Nanobody variants against a Vibrio HigA family antitoxin

Target, a HigA family addiction module antitoxin from Vibrio: MIAWGSSERSNQNARTKHEPVGVGTILKTEFLDSLSISESKLASALGIDKSVVDGLISGDITITPLMAAKLAIALGTTPDFWLNIQHAVDIWQSHRAIETIQQSITPLVTQR

Starting nanobody (VHH): DVQLVESGGGLVQPGGSLRLSCAASGFTDSLSAIGWFRQAPGKEREFIGAIYEVANYTYYAVSEKGRFTISRDNSKNTLYLQMNSLRPEDTAVYYCAARRSLVGFPDNPRNYDYWGQGTLVTVSS

Structure prediction before any mutation:
Amino acid sequence: MIAWGSSERSNQNARTKHEPVGVGTILKTEFLDSLSISESKLASALGIDKSVVDGLISGDITITPLMAAKLAIALGTTPDFWLNIQHAVDIWQSHRAIETIQQSITPLVTQR
Amino acid sequence: DVQLVESGGGLVQPGGSLRLSCAASGFTDSLSAIGWFRQAPGKEREFIGAIYEVANYTYYAVSEKGRFTISRDNSKNTLYLQMNSLRPEDTAVYYCAARRSLVGFPDNPRNYDYWGQGTLVTVSS
Repeated sequence: MIAWGSSERSNQNARTKHEPVGVGTILKTEFLDSLSISESKLASALGIDKSVVDGLISGDITITPLMAAKLAIALGTTPDFWLNIQHAVDIWQSHRAIETIQQSITPLVTQR
Repeated sequence: DVQLVESGGGLVQPGGSLRLSCAASGFTDSLSAIGWFRQAPGKEREFIGAIYEVANYTYYAVSEKGRFTISRDNSKNTLYLQMNSLRPEDTAVYYCAARRSLVGFPDNPRNYDYWGQGTLVTVSS
């Protein structure tokens, strides 16, 4: 077994019991903190306001393809890396949202 | 430490298929990604693809898309490389490699901390 992480990783992204780690957490902990790069220095490198970096870290700002490309160039990743992290969160959140809003949405397709 | 052992290499005819295995053991919980490289005679190690722990996604080198599939067995510490439509230019020693840090490009061998011994794949008629 490639025992990567805990039992949480054994499921597909939509099936995990816990929300997957997001872009902001990975950016902060695995890149900025690990490499001793300040949020201000990252913002300067990306040509954006520090508030945008802070929003990416907190999750208040959702990563876009352009932002993924900027992070990839600055931090030595692929854009795919960032976008796939966000995609896993989006899938998980979408499946949880269904559980809460299903009764308020009228199905237009009734076939299984 | 982490130990990686590849198996499944051998002689195969052009157009054929082959499935390689990589058995991982040791402190594998610290790994951020594991994947496959290959090295043809006289060439540098070439990235094939890797599975990342975060988001559980697989990233492939552009040149190998469509013919190779990386997967794993969750009940065992085994990573697989399924190779289809093999060509003579796929002849190489195939390596399993693993990394702890997410920092650094996936296709740079220097970013991988653990390596297997390699398994030889020969594609010849």

The site combines a largely hydrophobic helical surface of the target (I26, E30, F31, L35, D80, F81, N84, I85) with its G76–T78 loop. At the start, the binder's CDR2 lays Y52 and Y57 against target F81, V54 and A55 against I85, and Y59 against T78 and D80. From CDR3, L102 and V103 sit around target F31, while F105 rests on the loop.

Residues are numbered sequentially along each chain, without an antibody scheme. Every structure and binding outcome here comes from computation rather than experiment. Each variant is made from, and compared with, the best design so far, called the template.

Variant 1. Against the template, L31K with G104S likely loses heavily on binding. In the template, L31 in CDR1 makes no consistent target contact, and G104 in CDR3 grazes target G76. The variant cannot be placed reliably. Glycine's small size or flexibility may matter beside the loop, but neither swap is tested alone.

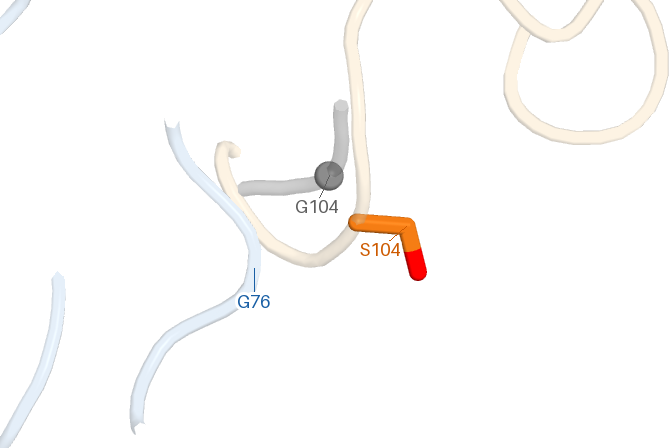
G104S beside target G76, with the old side chain in gray, the new one in orange and the target in blue. Only one of the repeated predictions is pictured each time, with dashes for its possible hydrogen bonds; only those that persist from model to model count as bonds in the text.

Variant 2. The Y52Q and Y57R variant probably binds the target far worse. Both CDR2 tyrosines lie against target F81, with Y57 also reaching N84, and their replacement leaves no dependable pose. Flexible polar side chains plausibly cover the phenyl ring less well than aromatic ones.

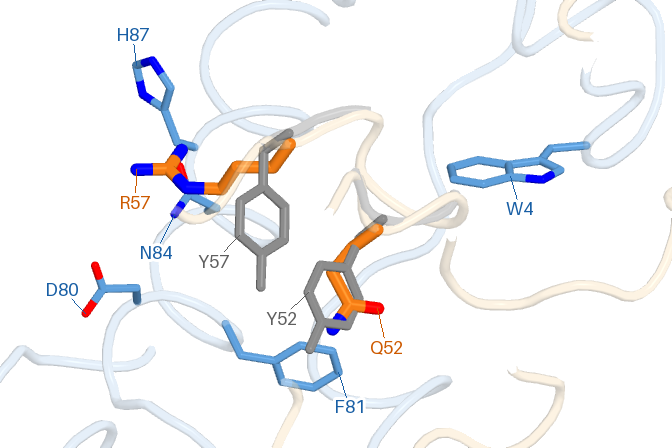
Y52Q and Y57R laid onto the template's pose, near target F81, N84 and their neighbours.

Variant 3. With S32K, the binder's predicted hold on the target is stronger. S32 in CDR1 has no regular partner, whereas the longer, positively charged lysine forms a salt bridge with target E30, the likely source of the gain. Binder Y57 also picks up target D80, and framework R72 meets target W4. This variant becomes the template.

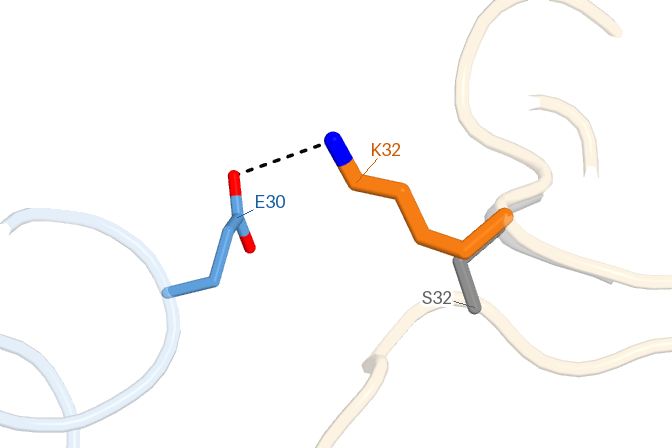
S32K with target E30.

Variant 4. Between the template and the K32I variant, the better predicted binder is the template, by far. Isoleucine has no charge with which to keep the salt bridge to target E30, and no reliable complex emerges.

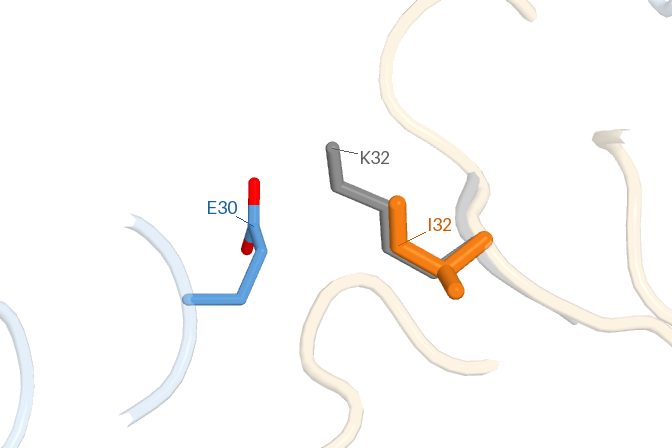
K32I laid onto the template's pose, beside target E30.

Variant 5. Against the template, Y57N likely ties on binding. The CDR2 tyrosine spreads over target D80, F81 and N84; asparagine still touches F81 and hydrogen-bonds to N84. Nearby, binder Y52 leaves F81 as V54 reaches it, A55 meets target N84, and Y59 hydrogen-bonds to target T78. The new contacts seem to offset the lost ring. The template keeps Y57.

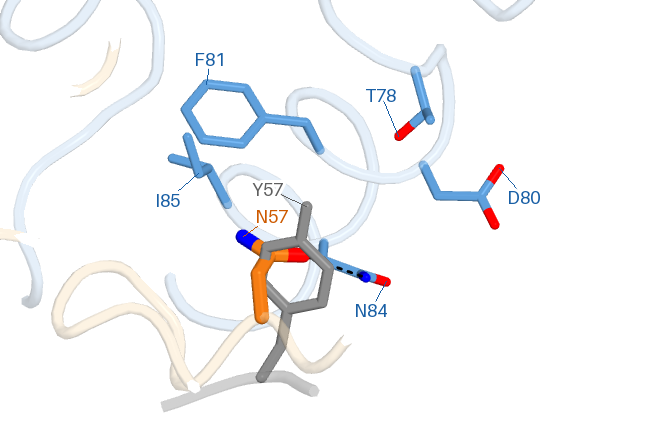
Y57N among target T78, D80, F81, N84 and I85.

Variant 6. The I51V and L102R variant probably binds much worse. I51 in CDR2 only brushes target W4, but L102 in CDR3 nestles among I26, E30, F31 and F81. The variant has no trustworthy pose. A charge in that mostly nonpolar patch is the likelier problem, even with E30 nearby, although I51V may contribute.

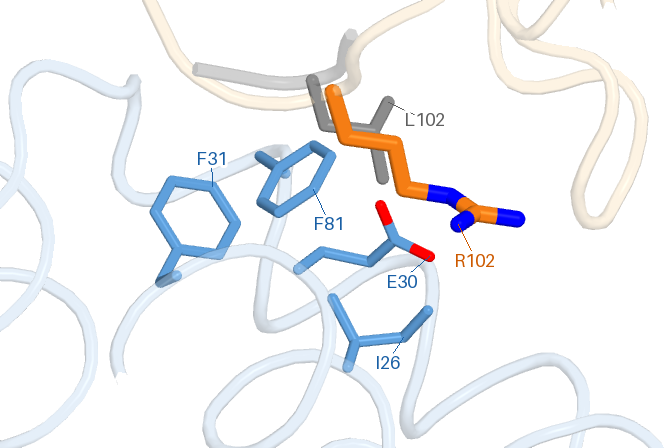
L102R laid onto the template's pose, among target I26, E30, F31 and F81.

Variant 7. With K32L, the binder's modelled hold is far weaker. The salt bridge disappears, and leucine only skims target I2 and E30. Binder E53 gains contact with target A3, while L102 loses target I26. Together with K32I, this suggests that aliphatic bulk cannot stand in for charge here.

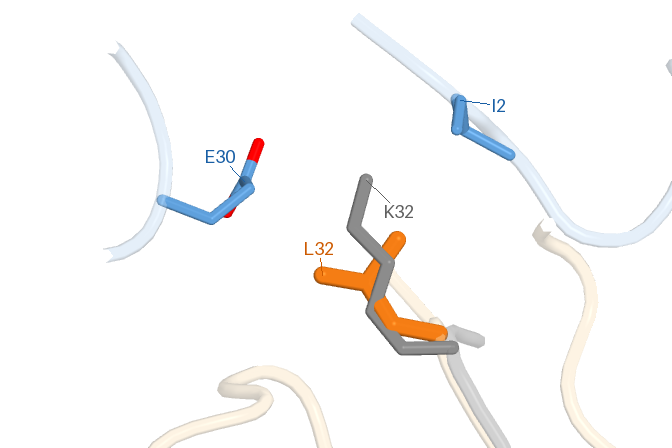
K32L with target I2 and E30.

Variant 8. Of the template and the A33W variant, the template is expected to bind much better. A33 in CDR1 makes only glancing contact with target W4, and the tryptophan version cannot be positioned with confidence. The large ring may crowd the interface or the binder's own loops.

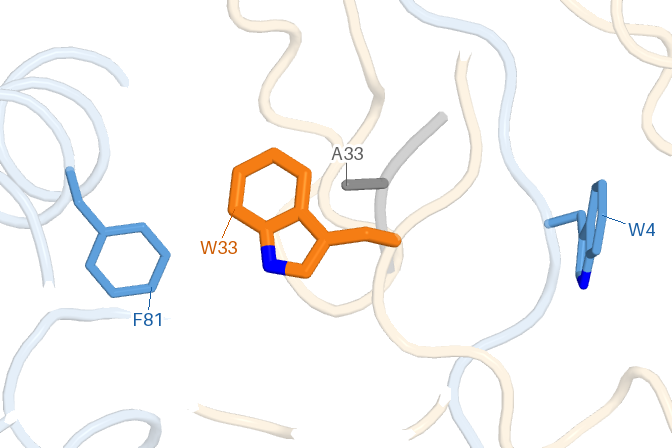
A33W near target W4 and F81.

Variant 9. Against the template, A55I with Y59R likely loses on binding by a wide margin. These CDR2 residues lie against target I85 and T78 respectively, and no clear binding mode survives the swaps. Crowding at 55 or the exchange of a ring for a charge at 59 could each be responsible.

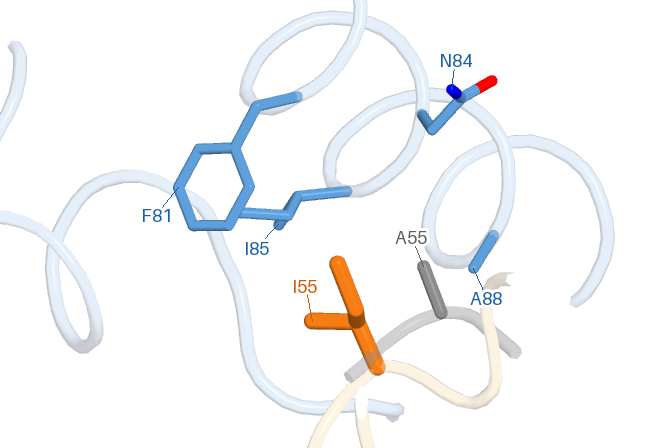
A55I near target F81, N84, I85 and A88.

Variant 10. The I34F and V103Y variant binds the target worse, probably. In CDR1, I34 touches target W4, while phenylalanine finds no lasting partner. In CDR3, tyrosine meets target F31 and L35 just as valine does. The binder shifts, gaining a backbone hydrogen bond from G104 to target G76 but losing A55's contact with I85. The larger side chains appear to cost more packing than they add.

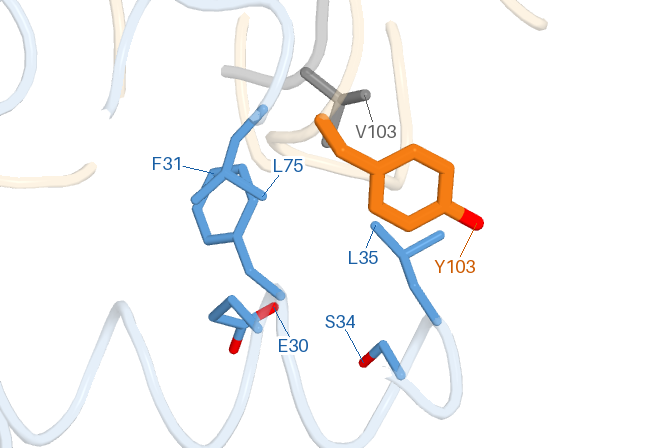
V103Y among target E30, F31, S34, L35 and L75.

Variant 11. With L102T, the binder's predicted hold is much weaker. Leucine bridges target I26, E30, F31 and F81, whereas threonine yields no dependable pose. Being shorter, polar and branched at the β-carbon, it probably fills this patch poorly.

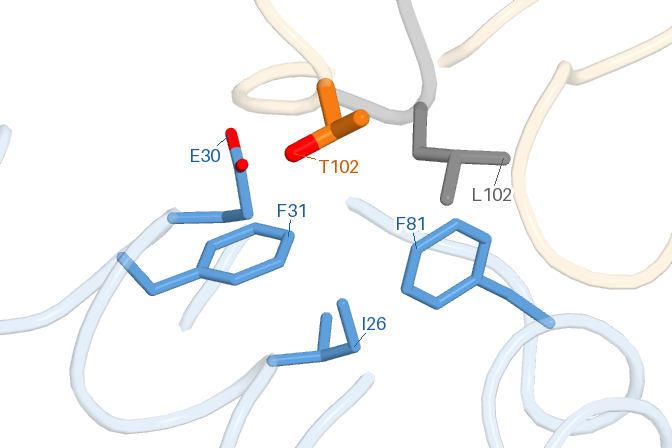
L102T with target I26, E30, F31 and F81.

Variant 12. Between the template and the E53F variant, the better predicted binder is the variant. E53 in CDR2 leans on target W4, yet in the shifted pose phenylalanine has no consistent target contact. The contacts do not explain the gain. F53 joins K32 in the template.

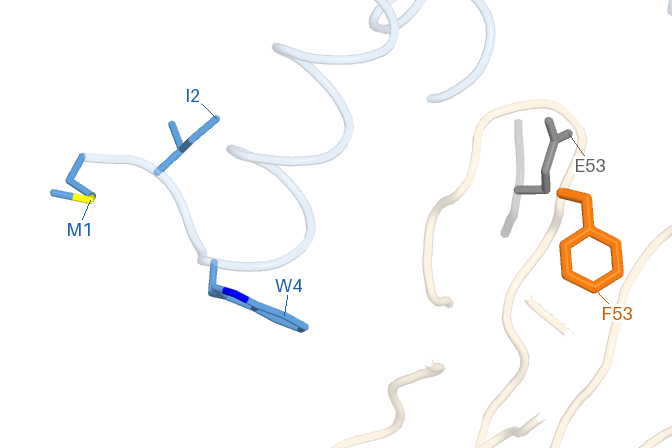
E53F near target M1, I2 and W4.

Variant 13. Against the template, L102I likely loses badly on binding. Leucine's fit against target I26, E30, F31 and F81 gives way to an uncertain pose. Isoleucine is just as large and similarly hydrophobic, so shape, particularly branching next to the backbone, is the probable cause.

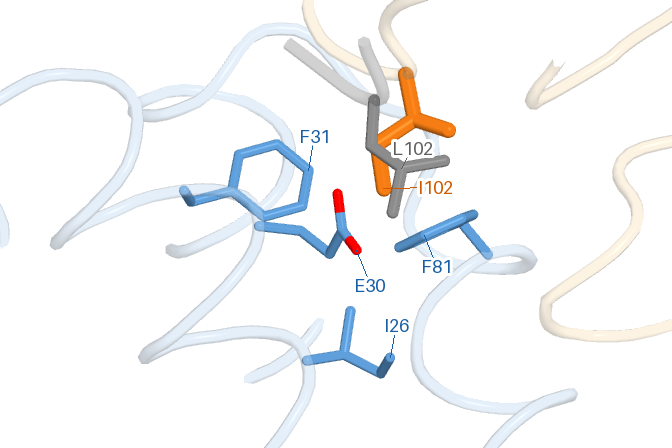
L102I with target I26, E30, F31 and F81.

Variant 14. The Y52H variant probably binds far worse. Y52 rests on target F81, and with histidine the binder cannot be placed reliably. A smaller, more polar ring seems a poor partner for F81, in keeping with variant 2, which also removes this tyrosine.

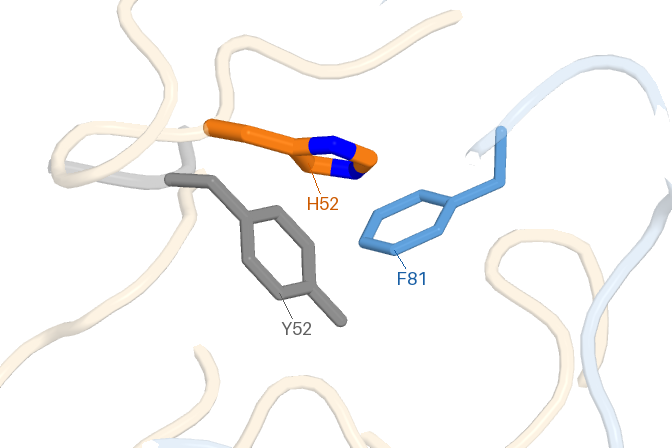
Y52H beside target F81.

Variant 15. With K32R and Y57T, the binder's modelled hold is stronger. Arginine keeps the salt bridge to target E30 and also lies against that residue. Threonine retains target N84 and trades F81 for R9. As the pose moves, binder F47 meets target W4, and N56 and the A55 backbone hydrogen-bond to target N13. Binder Y59 and P106 leave target T78, and F105 loses a backbone hydrogen bond to G76. Neither swap can be credited alone, and both enter the template.

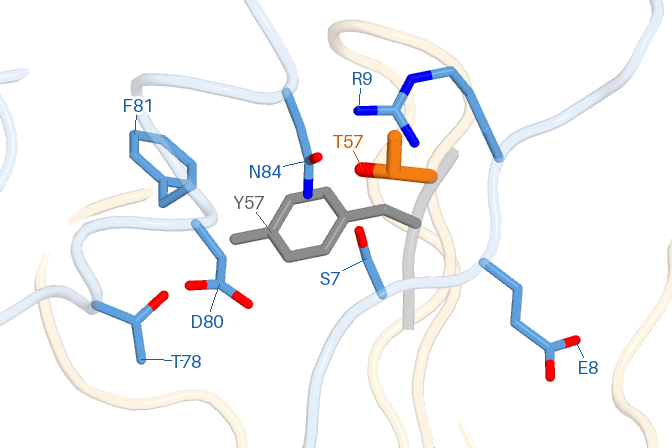
Y57T with target R9, F81, N84 and surrounding residues.

Variant 16. Of the template and the variant carrying L102Y and F105L, the variant is expected to bind better. In CDR3, Y102 keeps target E30, F31 and F81 but gives up I26. F105 touches target I2, W4, G76 and T77; the smaller leucine stays on T77, and both its backbone and that of G104 hydrogen-bond to the G76 backbone. The pose shifts again, dropping the F47 contact with W4 and the bonds to N13. Aromatic packing and closer backbone pairing may both help, but the swaps are not separated. Both are kept.

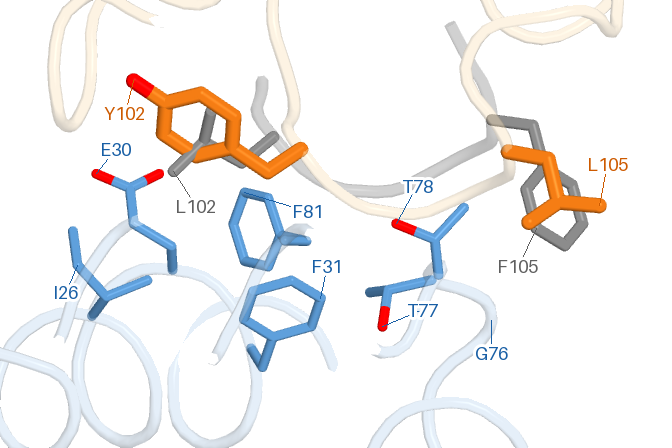
L102Y and F105L with target I26, E30, F31, F81 and the G76–T78 loop.

The best design overall is variant 16, which carries S32R, E53F, Y57T, L102Y and F105L relative to the start. It is predicted to bind far better than the starting nanobody, and its interface is modelled with confidence.

Final sequence: DVQLVESGGGLVQPGGSLRLSCAASGFTDSLRAIGWFRQAPGKEREFIGAIYFVANTTYYAVSEKGRFTISRDNSKNTLYLQMNSLRPEDTAVYYCAARRSYVGLPDNPRNYDYWGQGTLVTVSS

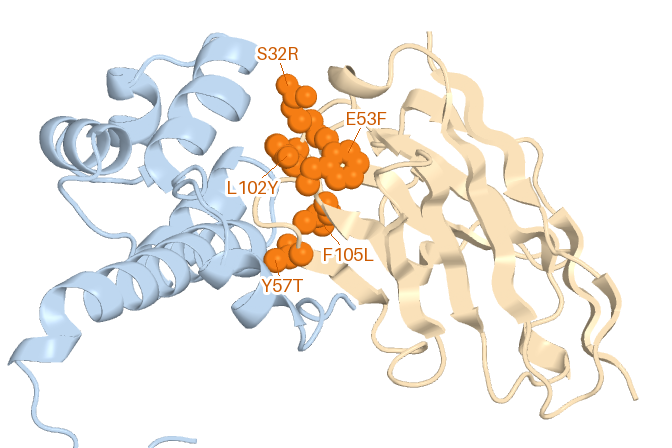
The final complex, with the target in pale blue, the binder in pale orange and side chains that differ from the start as orange spheres.

The predictions favor a binder that covers the target's hydrophobic patch around F31 and F81 and offers a positive charge to E30. Binder position 32 supplies that charge as lysine or arginine. Position 102 suits leucine, or tyrosine when accompanied by L105. Tyrosine at 52 covers target F81, and the compact nonpolar V54, A55 and V103 extend the packing to target I26, I85 and L35. Position 57 accepts a small polar side chain that stays in touch with target N84. Binder G104 and L105 pair their backbone with target G76, while P106 rests on T78. Phenylalanine is favored over glutamate at 53, for no evident contact reason.

The predictions disfavor aliphatic side chains at binder position 32, β-branched ones at 102, histidine at 52 and tryptophan at 33. Arginine at 57, 59 or 102 and added bulk at 34, 55, 103 or 104 also look unfavorable, though that evidence comes only from paired swaps.